# Reading a nanobody interface on VapC45, one substitution at a time

The surface this binder covers is mostly loop, with a strand edge and two turns of helix at its rim. It belongs to VapC45, a bacterial PIN-like domain-containing protein, and the binder is a nanobody. Every structure and every binding outcome below comes out of a model; none has been measured.

Target sequence: MKIVIDECLPKRMTQFFKKDSAYTVPQIGLNGSKDTELLEELDKRGIDVFVTIDGNIEYQQQFINRTFGTVVIISVSNRFNDLLHLKDKILEAVDSVSHGKIEHVF

Starting nanobody sequence: EVQLVESGGGLVQPGGSLRLSCAASDYSFSNYLMGWYRQAPGKGREFVAAIVTPDLPGYADSVKGRFTISRDNSKNTVYLQMNSLRAEDTAVYYCAAKRLGSGGESYWGQGTQVTVSS

The target offers three kinds of ground: a greasy patch around Ile74, Val76 and Phe106; a loop from Ile53 to Glu58 with exposed backbone; and charged helix residues, Asp82 and Lys89. In the starting model, the binder's Leu33 (CDR1) packs on target Ile74, Ser75 and Val76, and Leu56 (CDR2) on His104 and Phe106. In CDR3, Lys98 hydrogen-bonds to the backbone of Ser75, while Leu100 lies on Gly55 and Asn56. Framework residues Arg45 and Asp61 form salt bridges with Asp82 and Lys89.

## Leu33Ala + Gly101Glu

Does Leu33Ala + Gly101Glu improve the affinity of this binder for the target? No, predicted affinity drops sharply, and the starting design remains the best design so far. Leu33 fills the greasy patch, and Gly101 in CDR3 only grazes target Asp54 and Asn56. Neither new side chain is placed reliably, so its contacts can't be read. Alanine's smaller greasy surface may contribute, but the pair doesn't separate the two substitutions.

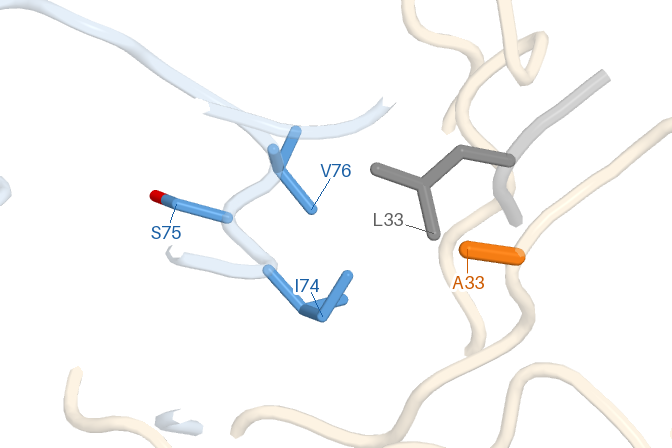
Close-up of Leu33Ala, with the old side chain in gray, the new one in orange and target residues Ile74, Ser75 and Val76 in blue. Throughout, dashed lines are the polar contacts of just the one model drawn; the description keeps to bonds found in a majority of the models.

## Lys98Phe + Leu100Gly

Is the Lys98Phe + Leu100Gly mutant likely to gain or lose affinity? It is predicted to lose affinity, so neither substitution is kept. Phe98 packs on Ser75 and Val76 but gives up the hydrogen bond to Ser75's backbone, and Gly100 merely skims the loop that Leu100 packs against. The binder also shifts, losing the Arg45 salt bridge with Asp82. A plausible inference is that phenylalanine's greasy contact doesn't repay the lost hydrogen bond.

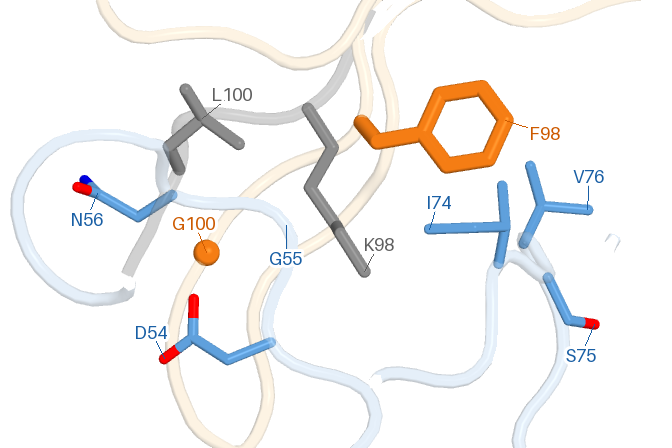
Close-up of Lys98Phe and Leu100Gly, the old binder laid onto the new pose, with target residues Asp54, Gly55, Asn56, Ile74, Ser75 and Val76.

## Leu33Trp + Tyr59Trp

Will the target be bound less tightly after Leu33Trp + Tyr59Trp? No, about equally tightly by prediction, and the best design so far is unchanged. Trp33 keeps Leu33's packing on Ile74, Ser75 and Val76 and adds a hydrogen bond to Asp54. Trp59, in CDR2, grazes Lys89 much as Tyr59 does. Elsewhere, the Arg45 salt bridge with Asp82 disappears, which may offset the gain at position 33.

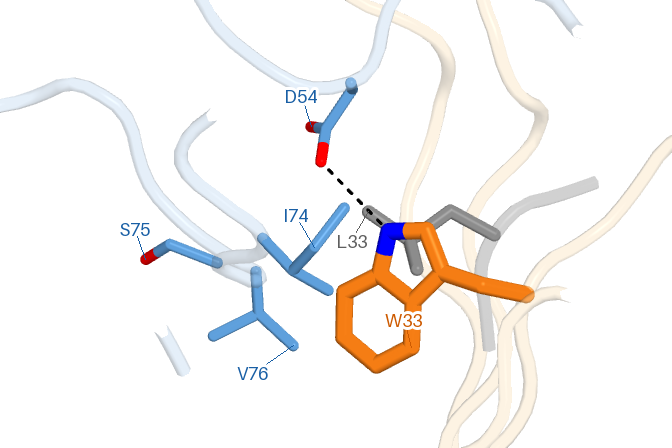
Close-up of Leu33Trp with target residues Asp54, Ile74, Ser75 and Val76.

## Leu33His + Gly103Glu

Would the Leu33His + Gly103Glu mutant bind the target less well than the best design so far? Yes, far less well, the model predicts, and both substitutions are dropped. Leu33 sits in the greasy patch, whereas Gly103 in CDR3 has no steady target contact. The model can't settle either new side chain. Histidine is more polar than leucine and may suit Ile74 and Val76 poorly, though Glu103 could equally be to blame.

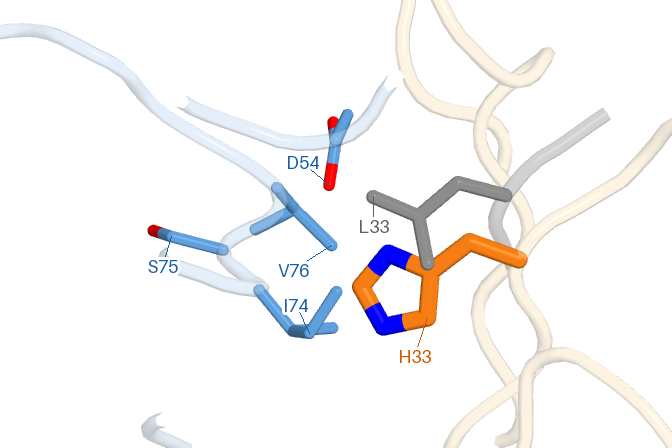
Close-up of Leu33His with target residues Asp54, Ile74, Ser75 and Val76.

## Leu100Ser + Gly101Ser

Does Leu100Ser + Gly101Ser improve affinity? No, predicted affinity holds steady, and the best design so far stays as it is. Ser100 loses Leu100's packing on Gly55 and Asn56, while Ser101 now packs on the target's Asp54 and Tyr59, where glycine only brushes the loop. The new contact may compensate for the lost one.

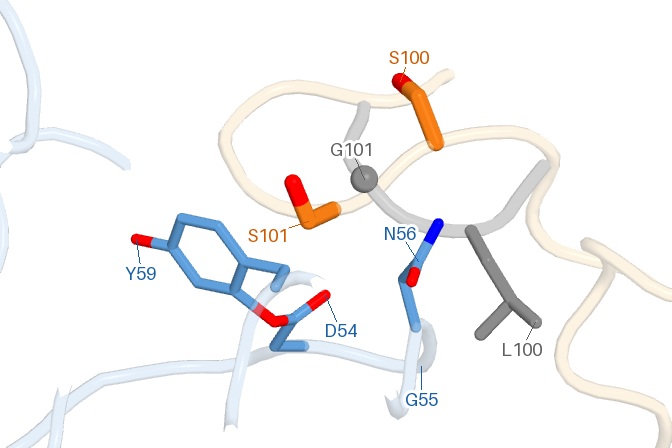
Close-up of Leu100Ser and Gly101Ser with target residues Asp54, Gly55, Asn56 and Tyr59.

## Gly58Glu + Ser102Lys

Is the Gly58Glu + Ser102Lys mutant likely to gain or lose affinity? It is expected to lose a great deal, so it is set aside. Gly58 in CDR2 lightly touches Phe106, and Ser102 in CDR3 has no lasting contact. Both replacements are charged and longer, but neither is positioned with confidence, so the contacts don't explain the fall.

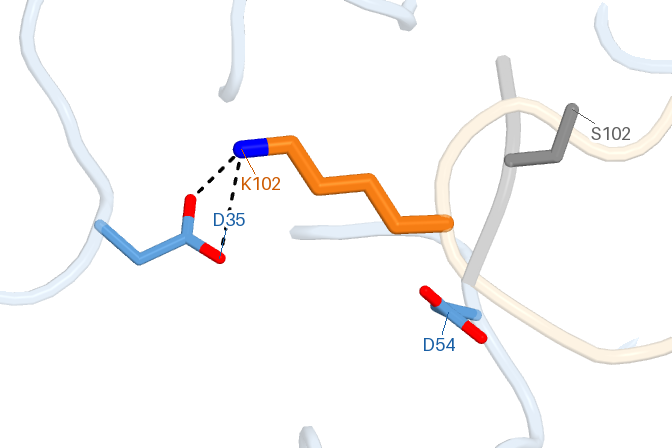
Close-up of Ser102Lys with target residues Asp35 and Asp54.

## Leu56Asp + Ser102Thr

Will the target be bound less tightly after Leu56Asp + Ser102Thr? Yes, less tightly, according to the prediction, and neither substitution is carried forward. Asp56 still packs on Phe106 but loses His104, and Thr102 just reaches Asp54. Nearby, Ala50 no longer packs on Phe106, and Tyr37 loses its hydrogen bond to Val76's backbone. The thinner packing around Phe106 may matter, but the test doesn't show which substitution is responsible.

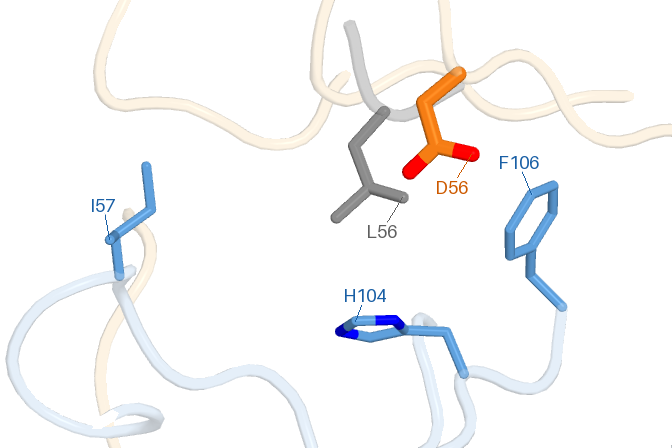
Close-up of Leu56Asp with target residues Ile57, His104 and Phe106.

## Leu56His + Ser102Asn

Would the Leu56His + Ser102Asn mutant bind less well than the best design so far? Yes, less well by prediction, and the best design so far stands. Leu56 packs on His104 and Phe106, while Ser102 has no steady partner. With both new side chains uncertain in the model, the contacts offer no explanation.

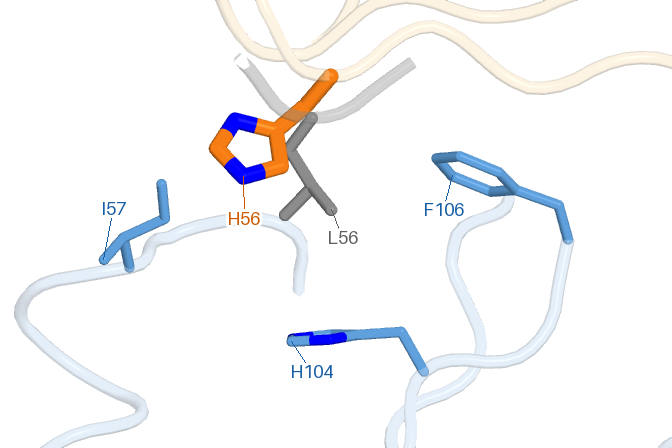
Close-up of Leu56His with target residues Ile57, His104 and Phe106.

## Pro57Ala + Lys98Arg

Does Pro57Ala + Lys98Arg improve affinity? Yes, predicted affinity improves, and both substitutions are carried forward in a new best design so far. Ala57, in CDR2, grazes Phe106 just as Pro57 does. Arg98 keeps its packing on Val76 and hydrogen-bonds to the backbones of Ile53, Ser75 and Val76, where Lys98 reaches only that of Ser75. Arginine's capacity for several hydrogen bonds probably helps, although Ala57's share is untested. The gain comes despite the loss of Tyr37's hydrogen bond to Val76's backbone.

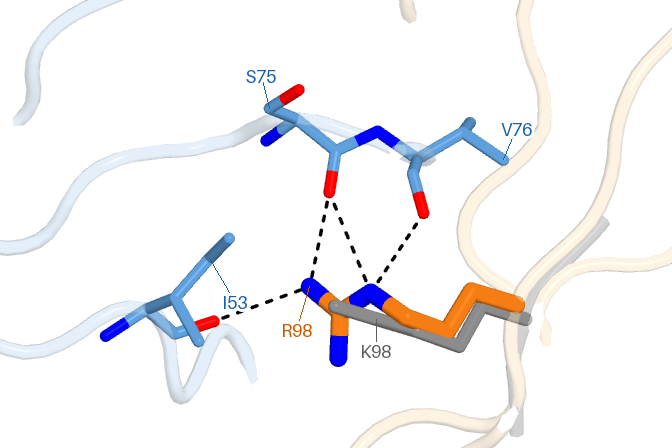
Close-up of Lys98Arg with target residues Ile53, Ser75 and Val76.

## Leu33Ser + Gly101Ser

Is the Leu33Ser + Gly101Ser mutant likely to gain or lose affinity? It is predicted to lose affinity, and the design with Ala57 and Arg98 remains the best so far. Ser33 hardly meets Ser75 and Val76, and Ser101 only skims Asp54. Arg98 also loses its hydrogen bonds to the backbones of Ile53 and Ser75. Serine is probably too small and polar for the patch that Leu33 fills, though Ser101 may contribute.

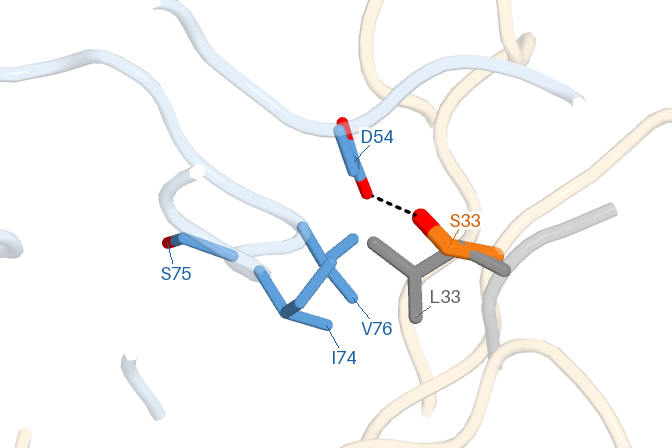
Close-up of Leu33Ser with target residues Asp54, Ile74, Ser75 and Val76.

## Tyr59Trp + Ala97Val

Will the target be bound less tightly after Tyr59Trp + Ala97Val? Yes, the model expects looser binding, and neither substitution is kept. Trp59 touches Lys89 as lightly as Tyr59 does, and Val97 in CDR3 touches Val76 as lightly as Ala97. The telling change is nearby: Arg98 loses its hydrogen bond to Val76's backbone. That may account for some of the loss, but not for which substitution causes it.

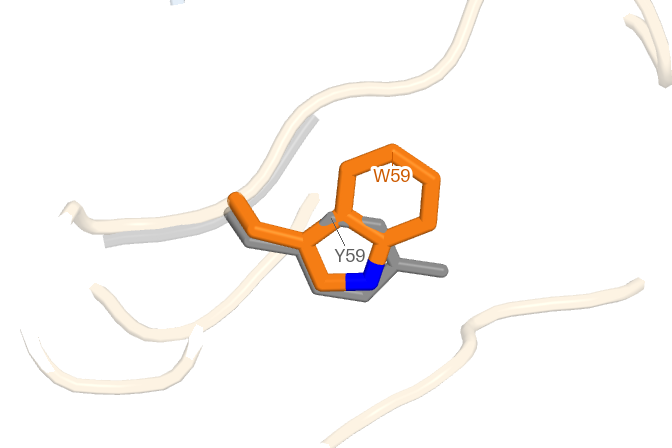
Close-up of Tyr59Trp, with no target residue close enough to be drawn.

## Leu33Ser + Leu100Ser

Would the Leu33Ser + Leu100Ser mutant bind less well than the best design so far? Yes, less well by prediction, so both leucines stay. Ser100 hydrogen-bonds to Asn56 and packs on it, but Ser33 only brushes Val76. The pose shifts, and Leu56 loses Phe106. The polar gain at position 100 seems not to repay the greasy contact lost elsewhere.

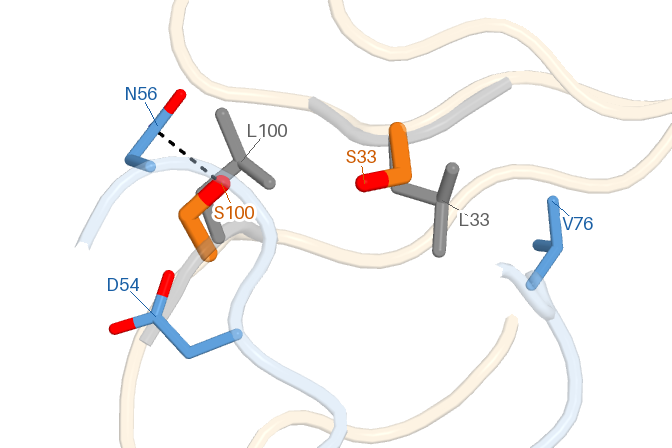
Close-up of Leu33Ser and Leu100Ser, the old binder laid onto the new pose, with target residues Asp54, Asn56 and Val76.

## Leu33Phe + Ala57Leu

Does Leu33Phe + Ala57Leu improve affinity? No, predicted affinity drops, and the best design so far is retained. Phe33 packs on the same Ile74, Ser75 and Val76 as Leu33, and Leu57 grazes Phe106 as Ala57 does. Tyr37 swaps its packing on Val76 for contacts with Ser77 and Asp82. These contacts don't clearly explain the loss.

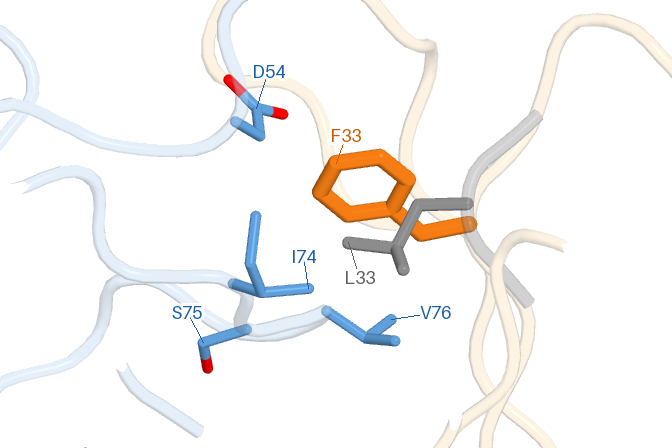
Close-up of Leu33Phe with target residues Asp54, Ile74, Ser75 and Val76.

## Gly101Asn + Ser102His

Is the Gly101Asn + Ser102His mutant likely to gain or lose affinity? Probably neither; the prediction is level, and the substitutions are not adopted. Asn101 skims Asp54 and Asn56 as Gly101 does. His102 packs on Asp54, and its backbone hydrogen-bonds to that residue. Extra contact here doesn't translate into a predicted gain, and the model doesn't show why.

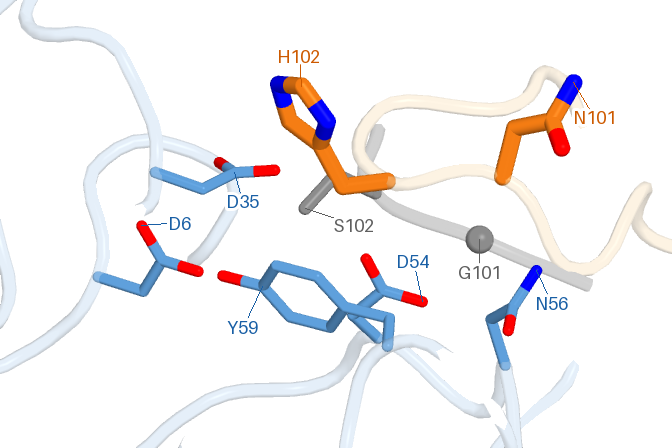
Close-up of Gly101Asn and Ser102His with target residues Asp6, Asp35, Asp54, Asn56 and Tyr59.

## Leu56Ile + Ala96Val

Will the target be bound less tightly after Leu56Ile + Ala96Val? Yes, much less tightly, the model predicts, and both substitutions are rejected. Ile56 keeps His104 but loses Phe106, and Val96 in CDR3 still packs on Val76, as Ala96 does. Arg98 loses its hydrogen bond to Ile53's backbone. These changes look too modest to explain so large a fall.

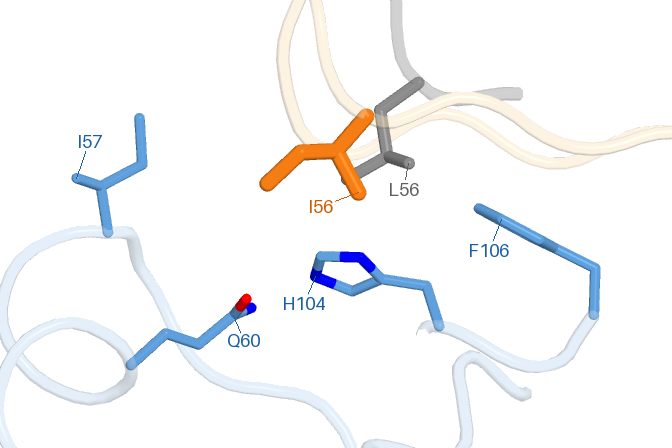
Close-up of Leu56Ile with target residues Ile57, Gln60, His104 and Phe106.

## Leu56Asp + Leu100Asp

Would the Leu56Asp + Leu100Asp mutant bind less well than the best design so far? No, it is predicted to bind better, and both substitutions join Ala57 and Arg98. The pose shifts. Asp56 barely meets Phe106, but Asp100's side chain hydrogen-bonds to the backbones of Gly55, Asn56, Ile57 and Glu58. Those bonds probably outweigh its closeness to like-charged Asp54 and the loss of the Asp61 salt bridge with Lys89. Asp56's own effect isn't isolated.

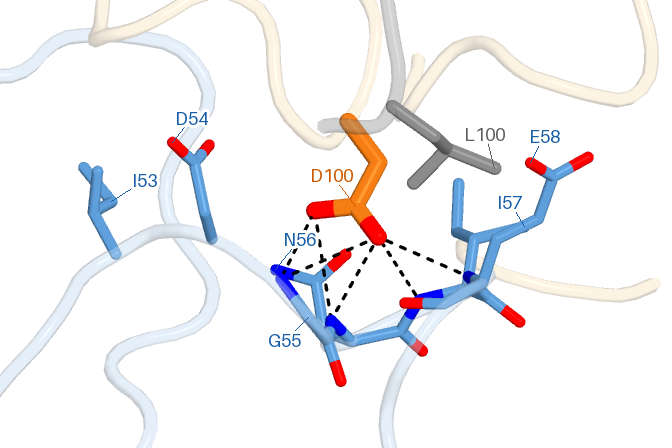
Close-up of Leu100Asp with target residues Ile53, Asp54, Gly55, Asn56, Ile57 and Glu58.

## The overall best design

The last mutant is the overall best. It carries Leu56Asp, Pro57Ala, Lys98Arg and Leu100Asp, and is predicted to bind far better than the starting design, with moderate confidence in its modelled interface.

Final nanobody sequence: EVQLVESGGGLVQPGGSLRLSCAASDYSFSNYLMGWYRQAPGKGREFVAAIVTPDDAGYADSVKGRFTISRDNSKNTVYLQMNSLRAEDTAVYYCAARRDGSGGESYWGQGTQVTVSS

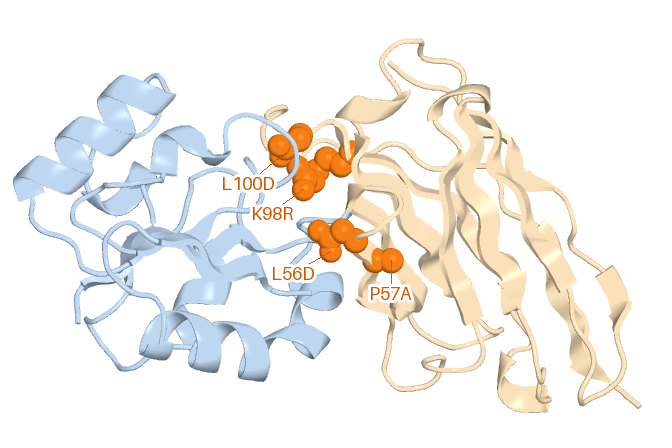
The whole final complex, with the target in pale blue, the binder in pale orange and the side chains that differ from the start as orange spheres.

## What this target wants from a binder

The predictions favor a greasy anchor at position 33, against Ile74 and Val76. Leucine serves well, and tryptophan holds level in its one pairing. Alanine, serine and histidine all appear in losing pairs. Phenylalanine does too, despite keeping the contacts, so greasiness alone may not be enough.

In CDR3, they favor side chains that hydrogen-bond to exposed target backbone: arginine at 98, reaching Ile53, Ser75 and Val76, and aspartate at 100, reaching Gly55 to Glu58. In the final model, Arg98 also forms a salt bridge with Asp54. Serine at 100 gives mixed results, level in one pair and worse in another.

Position 56 depends on its company. Aspartate there loses alongside Thr102 but wins alongside Asp100, so packing on Phe106 seems dispensable in the right setting. Histidine and isoleucine appear only in losing pairs.

Small residues at 101 and 103 look safe to keep: in the final model, the backbones of Gly101 and Gly103 hydrogen-bond to Asp54. Glutamate at 58, 101 or 103, and lysine at 102, occur only in pairs with large predicted losses. They are best avoided, though none has been tested alone.